The binder, an antibody Fv, covered a surface of strands and loops on a TfoX N-terminal domain-containing protein from Micrococcales, where methionines and aromatic residues lay among several arginines. All structures and outcomes here were computed, with each verdict resting on a predicted interface and none on an experiment.

Target sequence: MTEPDPAELFEDVVEALTAQGARSGRMMGRPMLSIGGRMLACLDDGVLGVRLGAGSAEHTAALALPDSALFSPGRSRRQFRDWVALAPTAGEHWVPYAEAALRRLTA

Starting binder: VH: EVQLVESGGDLVKPGGSLKLSCAASGFTFSSYEMSWVRQTPDKRLEWVATIDQDGDNKYYPDSVKGRFTISRDNAKNTLYLQMSSLKSEDSAMYYCARMDDNFAFFFDYWGQGTLVTVSA VL: DIVMTQSPSSLTVTAGEKVTMSCTSSQSLLSLMFGEEALTWYQQKPGQPPKVLIYWADFRASGVPDRFTGSGSGTDFTLTISSVQAEDLAVYYCQNSLNRSSTFGGGTKLELK

The predicted pose of the binder on its target:
């Protein structure tokens, strides 16, 4: 069985979210999606960071997925409370949670 | 152990030129944005220049733009600052600094500094 | 440019006292990109270069003692030392770390009686 390619999974997220008005780009060399100058998702070291907001139902649900964790980009490994890192093995969840992040930032 | 060692500071006359060097060790130099930050005699800290990992993008404040050039040689693990048209207000301790990669623009390691004095 | 203002300019205290110092910015340091406060504190002891103490407003850098606490949001930030030690004699600087155009406060000098 072939392991999911994070870059290919992220392309699906880009297609779905740009169709809904998000902009794709890069931040410090990392592919990312934003709306209104606010990052909603970021591909870092093979995982998808999604900005779900601490205390939301989506944040809690995303953290319960296998191999998920608080998003901790970069070498310092500081965790960002509002962000969840989704593993490629949860690739079917990447688009739905990126869409949840978009809804949160546009509400 | 991260180490940054600056050299090349000197006494120069106004209008003169000077090139500073910073030898880096203890980390993968090419993986980090690098900066020069200076401390003037009144102890104020001023950012001077930043260069990205491969040297493609360089950033300067207006006070030094056009007079200073930051560069790096990743094969030699060395950061440089070429200064020209020096003014008395450029007198400072010049620090080599490594920029952290945790999405905030701060300097996690600093060298000991090299002193530049611009005096008639 | 974002102007960073620190107060007081100096403090003289007795070892063991609690110390609070202030940093204000001319505009919000909330990173819209990340939803976190991009404010950094440095400690500079006499004869030494600055050393990072706290970043993202409240996160202690590796090796920094628990007595150092950063707090605040928006434009108003505080560094607290819960029980000052002799080795804490230094100048403390705050820095706007929101973008590459870094600006620093003027510093707060901490002295012991």
């Amino acid at each position: 069985m072939t392991e999911p390619d994070p870059a290919e999974l992220f392309e699906d997220v880009v297609e779905a979210l740009t169709a809904q008005g998000a902009r794709s780009g890069r931040m410090m060399g990392r592919p990312m999606l934003s709306i209104g100058g606010r990052m909603l998702a970021c591909l870092d070291d093979g995982v998808l960071g999604v900005r779900l907001g601490a205390g939301s139902a989506e944040h809690t649900a995303a953290l319960a997925l296998p191999d998920s964790a608080l998003f901790s980009p970069g070498r310092s490994r500081r965790q960002f409370r509002d962000w969840v890192a989704l593993a490629p093995t949860a690739g079917e969840h990447w688009v739905p949670y990126a869409e949840a992040a978009l809804r949160r930032l546009t509400a | 152990e991260v180490q940054l060692v600056e050299s090349g500071g000197d006494l120069v006359k106004p209008g003169g030129s000077l090139k500073l060097s910073c030898a880096a060790s203890g980390f993968t130099f090419s993986s980090y944005e690098m900066s020069w930050v200076r401390q003037t005699p009144d102890k104020r800290l001023e950012w001077v220049a930043t260069i990205d990992q491969d040297g493609d993008n360089k950033y300067y404040p207006d006070s030094v733009k056009g007079r200073f050039t930051i560069s790096r040689d990743n094969a030699k693990n060395t950061l440089y600052l070429q200064m020209s048209s020096l003014k008395s207000e450029d007198s400072a301790m010049y620090y080599c600094a490594r920029m952290d990669d945790n999405f905030a623009f701060f300097f996690d390691y600093w060298g000991q500094g090299t002193l530049v004095t611009v005096s008639a | 440019d974002i102007v960073m203002t620190q107060s007081p300019s100096s403090l003289t205290v007795t070892a063991g006292e609690k110390v609070t110092m202030s940093c204000t910015s001319s505009q919000s340091l909330l990173s819209l990109m990340f939803g976190e406060e991009a404010l950094t504190w440095y400690q500079q002891k006499p004869g030494q270069p600055p050393k990072v103490l706290i970043y993202w407003a409240d996160f202690r850098a590796s090796g920094v003692p628990d007595r150092f606490t950063g707090s605040g949001s928006g434009t108003d930030f505080t560094l607290t030392i819960s029980s000052v030690q002799a080795e804490d004699l230094a100048v403390y600087y705050c820095q706007n770390s929101l973008n590459r155009s870094s600006t620093f406060g003027g510093g707060t000098k901490l002295e012991l009686k």

Numbering ran sequentially along each chain, not by an antibody scheme. Binder residues are marked heavy or light, and all others belong to the target. Each candidate was built on the running best and compared with it.

The first candidate combined heavy S31I and F103S with light F59L. Heavy Ser31 had grazed Arg75, heavy Phe103 in CDR-H3 had lain against Met27, Met28, Arg30 and Pro73, and light Phe59 in CDR-L2 against Arg78. The modelled interaction got weaker. No reliable pose emerged, perhaps because serine could not replace a large ring on that mostly nonpolar patch.

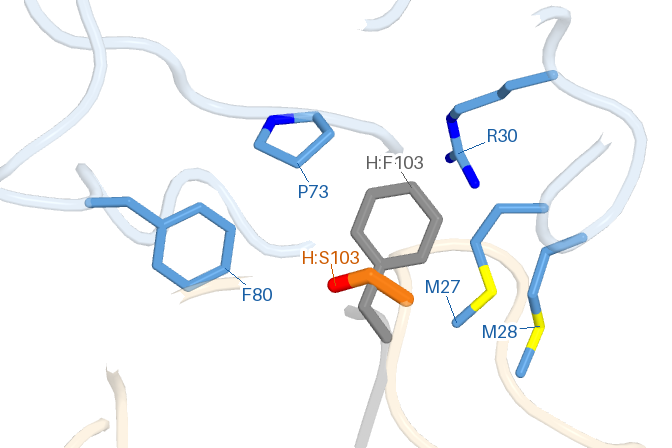
Heavy F103S near Met27, Met28, Arg30 and Pro73, with the old side chain gray, the new one orange and target residues blue. The close-ups each come from a single predicted structure, whose polar contacts are dashed; the text goes by what most predictions agree on, which may be fewer bonds.

Heavy M99I and A104G changed CDR-H3 residues without steady contacts, while light F34V replaced a CDR-L1 ring touching Met39 and Phe80. Together they were predicted to boost binding greatly, and became the running best. Both new heavy residues brushed Met28. Light Val34 kept Phe80 and a backbone hydrogen bond to Trp83, while heavy Phe103 left Met28 and gained Met39 and Phe71. The smaller valine may have made room for that ring, although no mutation was tested alone.

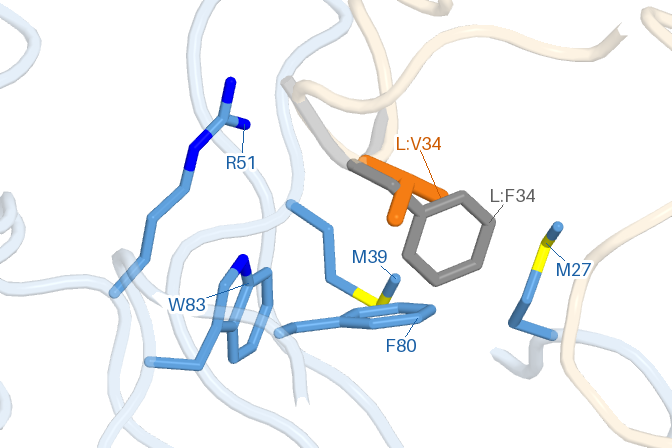
Light F34V beside Met39, Phe80 and Trp83.

Light M33N, G35T and F59D came next. Light Met33 had contacted Met27, Gly37, Arg38 and Met39, light Gly35 had skimmed Arg51, and light Phe59 had rested on Arg78. Predicted binding diminished sharply. The complex could not be modelled with confidence, possibly because polar asparagine suited the methionines poorly.

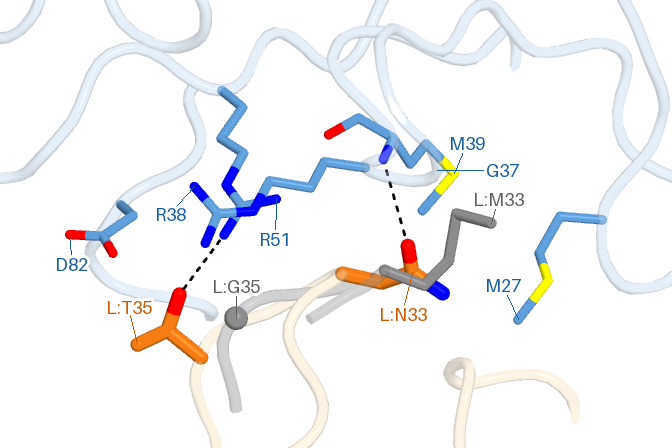
Light M33N and G35T near Met27, Met39 and Arg51.

Heavy F103V shortened the side chain spanning Met27, Arg30, Met39, Cys42, Phe71 and Pro73, and light M33L altered another neighbor of Met27 and Met39. The modelled interaction became much weaker. The binder's placement was uncertain, but valine was plausibly too short to fill the ring's site.

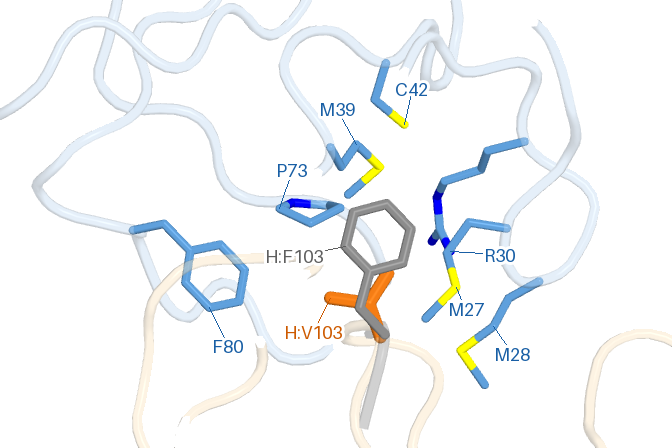
Heavy F103V among Met27, Arg30, Met39, Cys42 and Pro73.

Heavy D101S and light E36I removed carboxylates paired with Arg30 and Arg78, respectively, and light Y55S removed a framework ring touching Ser76 and Arg78. Predicted binding was essentially unchanged, and the running best stayed. Heavy Ser101 kept a backbone hydrogen bond to Arg30, light Ile36 still met Phe80, and light Ser55 lost steady contact. Either the lost contacts mattered little, or a new hydrogen bond from heavy Asn102 to Arg30 compensated.

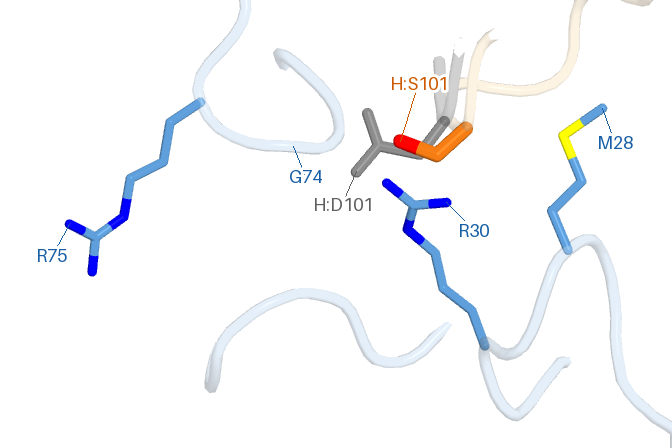
Heavy D101S near Arg30, Gly74 and Arg75.

Heavy D100S, at a residue just reaching Met28, was paired with light M33L, at the methionine lying along Met27 and Gly37 to Met39. The modelled interaction got stronger, and both mutations were carried forward. Light Leu33 retained Met27, Met39 and backbone hydrogen bonds to Met39 and Arg51, while heavy Phe103 regained Met28. Removing a charge beside Met28 may have helped. Leucine's acceptance here also pointed to heavy F103V as the earlier pair's liability.

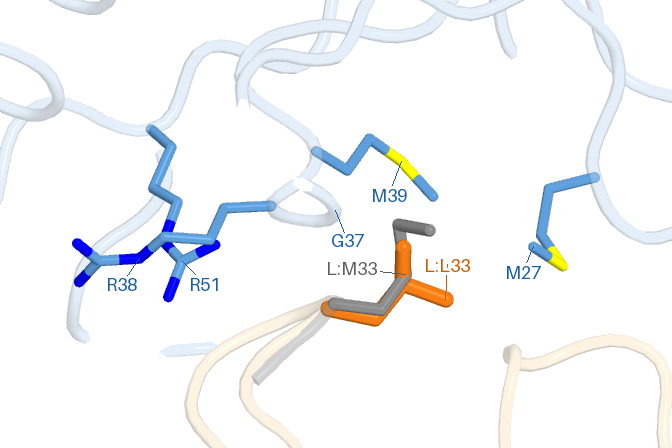
Light M33L beside Met27, Gly37, Arg38 and Met39.

Heavy N102S changed a residue touching Pro73 and Ser76, and light V34F restored the original ring in place of a valine touching Phe80 and Trp83. This candidate was predicted to diminish binding greatly. Heavy Ser102 hydrogen-bonded to the backbone of Pro73 and Ser76, but light Phe34 turned toward Met27 and Met39, losing the Trp83 bond. Heavy Phe103 lost Met39, suggesting that the two rings competed for space.

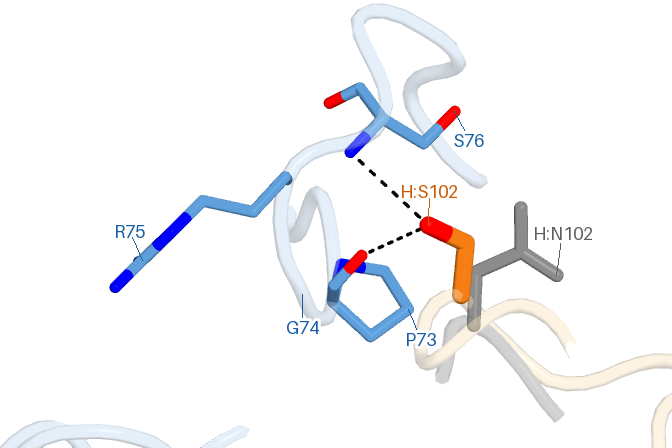
Heavy N102S beside Pro73 and Ser76.

Another candidate carried heavy Y32I and F103L with light F59Y. Heavy Tyr32 had grazed Arg75, heavy Phe103 had filled the methionine-rich patch, and light Phe59 had lain against Arg77 and Arg78. The modelled interaction weakened markedly. Heavy Ile32 and light Tyr59 kept their predecessors' contacts, whereas heavy Leu103 met Arg30, Pro73 and Phe80 but none of the methionines. Hydrophobicity alone apparently could not replace the ring's shape.

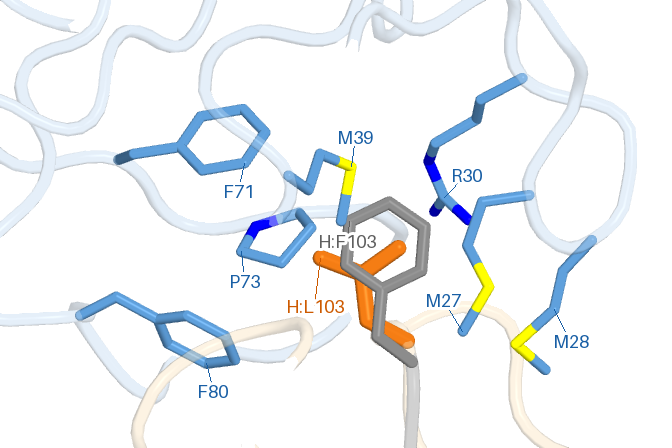
Heavy F103L among Met27, Met28, Arg30, Met39, Pro73 and Phe80.

Heavy Q53N shortened a CDR-H2 residue hydrogen-bonded to the Met28 backbone, and light W56Y altered a CDR-L2 ring set against Arg78 and Phe80. The pair was predicted to boost binding and joined the running best. Heavy Asn53 only brushed Met28 and Gly29, while light Tyr56 kept both neighbors but lost a backbone hydrogen bond to Arg78. These contacts did not explain the gain.

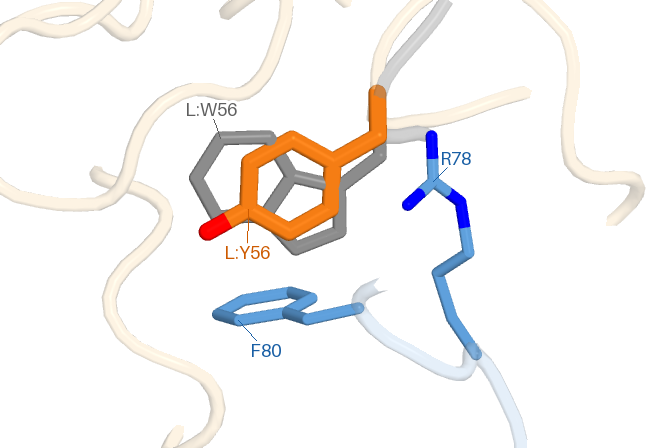
Light W56Y beside Arg78 and Phe80.

Light V34I enlarged the valine next to Phe80 and Trp83, and light F59E put an acid in place of the ring on Arg77 and Arg78. A weaker modelled interaction followed. Light Glu59 formed salt bridges with both arginines, but light Ile34 lost Trp83, including the backbone bond. Even one extra carbon may have crowded that site, or the exposed charge pairs may have been worth less than the ring.

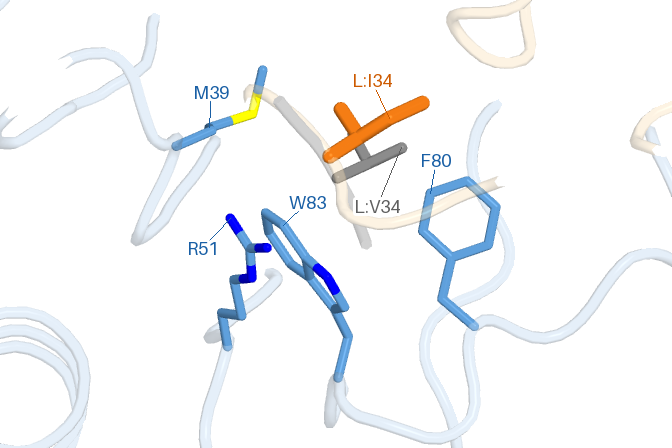
Light V34I near Met39, Phe80 and Trp83.

Heavy S100G, D101T and F103I all fell in CDR-H3. The serine had skimmed Met28, the aspartate had engaged Arg30, Gly74 and Arg75, and the phenylalanine had covered the methionine patch. Predicted binding fell steeply. Heavy Gly100 still skimmed Met28 and heavy Thr101 hydrogen-bonded to Arg30 and Gly74, but heavy Ile103 held only Met27 and Pro73, probably leaving the patch underfilled.

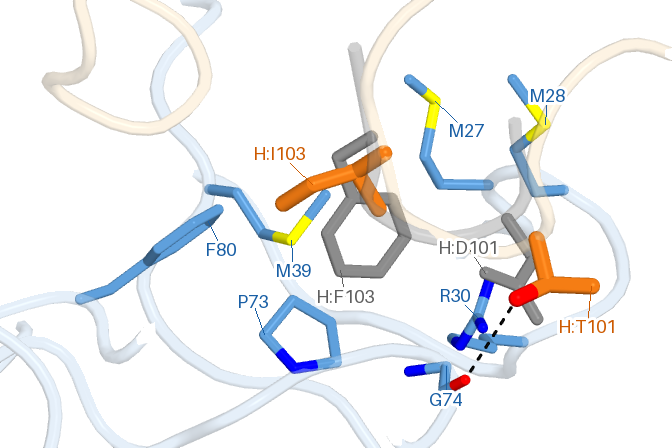
Heavy F103I and D101T near Met27, Arg30, Pro73 and Gly74.

Heavy S100V, at the edge of Met28, accompanied light F59Y, on the ring facing Arg77 and Arg78. The modelled interaction got weaker. Heavy Val100 remained peripheral and light Tyr59 lost Arg77. Tyrosine had kept that contact in an earlier candidate, so the cause remained unclear.

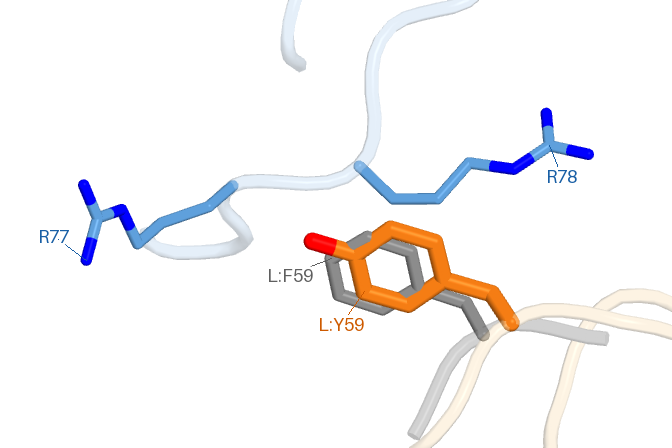
Light F59Y beside Arg77 and Arg78.

Heavy I99Y enlarged a residue grazing Met28, and heavy D101N neutralized the aspartate hydrogen-bonded to the Arg75 backbone. They were predicted to diminish binding. Heavy Tyr99 made no steady contact, and heavy Asn101 kept Arg30 and Gly74 but lost Arg75. Light Asp58 also lost its salt bridge with Arg78, hinting that the bulky tyrosine had shifted the fit.

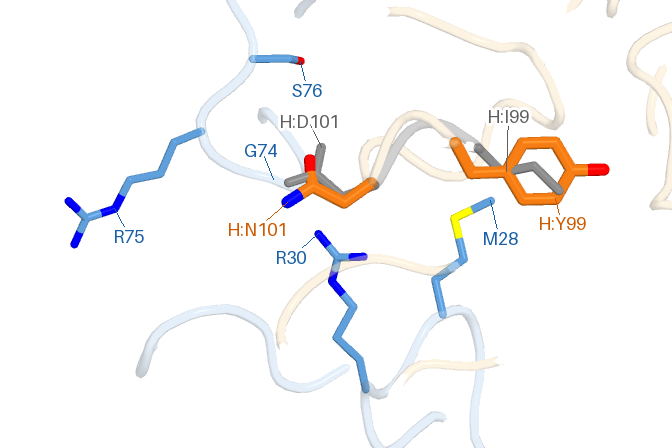
Heavy D101N and I99Y near Met28, Arg30, Gly74 and Arg75.

Heavy D101F placed a ring where aspartate had met Arg30, Gly74 and Arg75, while light Y55A trimmed the tyrosine contacting Ser76 and Arg78. The modelled interaction grew far weaker. Heavy Phe101 lay against Arg30 and Gly74, light Ala55 lost steady contact, and the bonds from light Val34 to Trp83 and light Asp58 to Arg78 disappeared. Since serines had been tolerated at both mutated positions, the new bulk was the likelier cause.

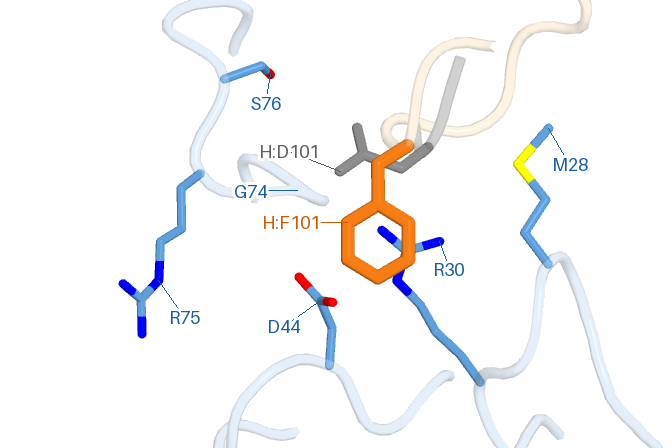
Heavy D101F near Arg30, Gly74 and Arg75.

Heavy E33L and D101M were joined by light Y56D. The CDR-H1 glutamate had brushed Met28, the aspartate had linked Arg30 and Arg75, and the tyrosine had covered Arg78 and Phe80. The set was predicted to diminish binding substantially. Heavy Leu33 settled against Met28, but heavy Met101 kept only Arg30 and heavy Asn102 slipped off Pro73 and Ser76. Light Asp56 gained a salt bridge with Arg78 but lost Phe80, probably a poor exchange.

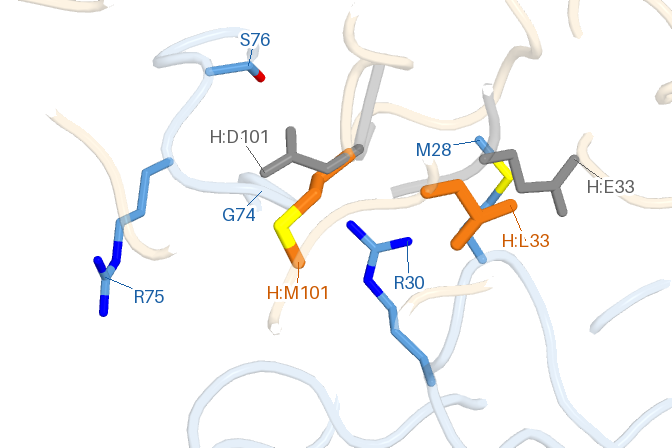
Heavy D101M and E33L near Met28, Arg30 and Arg75.

Light L33V shortened the leucine on Met27 and Met39, and light Y55R replaced the tyrosine at Ser76 and Arg78. The modelled interaction was much weaker. Light Val33 kept its backbone bonds but no longer reached Met27, and light Arg55 only grazed Ser76. Lost packing and a positive charge near the target's arginines could both have contributed.

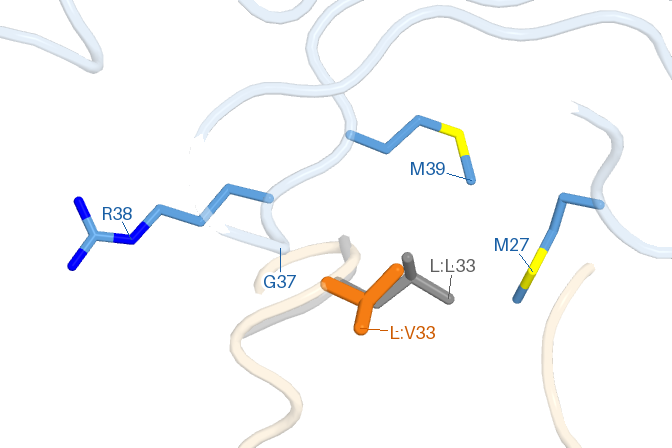
Light L33V beside Met27 and Met39.

Light L32D changed a residue whose backbone bonded to Arg51, and light Y55L removed the hydroxyl bonded to Ser76. Predicted binding diminished. Light Asp32 preserved the backbone bond without gaining a salt bridge, light Leu55 made only glancing contacts, and heavy Asn102 lost its packing against Ser76. A looser hold on that loop was possible, though similar losses had been tolerated with light Y55S.

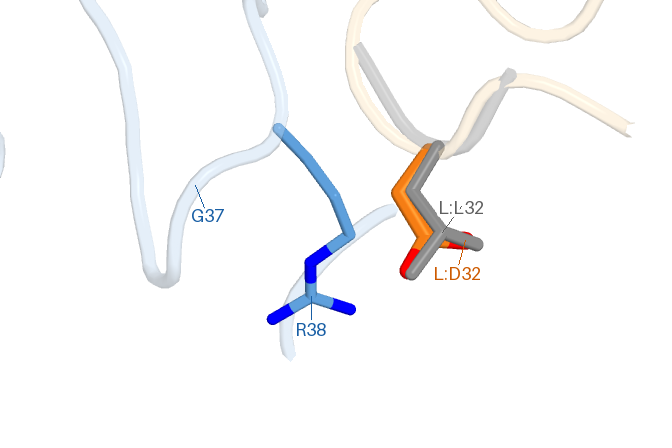
Light L32D near Gly37 and Arg38.

The best design overall carried heavy Q53N, M99I, D100S and A104G with light M33L, F34V and W56Y. Its interface was modelled with confidence, and its predicted binding was far stronger than at the start.

Final binder: VH: EVQLVESGGDLVKPGGSLKLSCAASGFTFSSYEMSWVRQTPDKRLEWVATIDNDGDNKYYPDSVKGRFTISRDNAKNTLYLQMSSLKSEDSAMYYCARISDNFGFFFDYWGQGTLVTVSA VL: DIVMTQSPSSLTVTAGEKVTMSCTSSQSLLSLLVGEEALTWYQQKPGQPPKVLIYYADFRASGVPDRFTGSGSGTDFTLTISSVQAEDLAVYYCQNSLNRSSTFGGGTKLELK

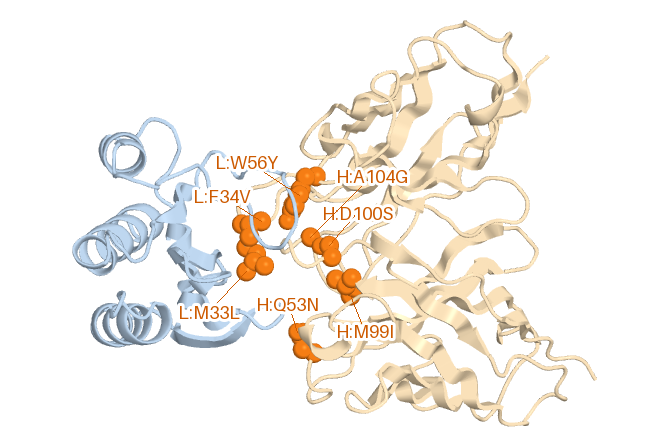
The final complex, with the target pale blue, the binder pale orange and side chains that differ from the start as orange spheres.

The predictions favored a phenylalanine at heavy 103, spread across Met27, Met28, Arg30, Met39, Cys42 and Pro73; every candidate with a smaller residue there fared worse. Beside it, they favored leucine at light 33 to reach the methionines and a compact valine at light 34 against Phe80 and Trp83, with the CDR-L1 backbone bonded to Met39, Arg51 and Trp83. Small polar residues suited heavy 100 to 102, along Met28, Arg30 and the Pro73 to Ser76 loop. Around Arg77, Arg78 and Phe80, the preferred arrangement was tyrosine at light 56 and phenylalanine at light 59, supported by light Glu36, Tyr55 and Asp58. Although mutations were always tested in combination, the predictions argued against bulk at heavy 101 or light 34, positive charge at light 55, and trading aromatic rings for acids merely because arginines lay nearby.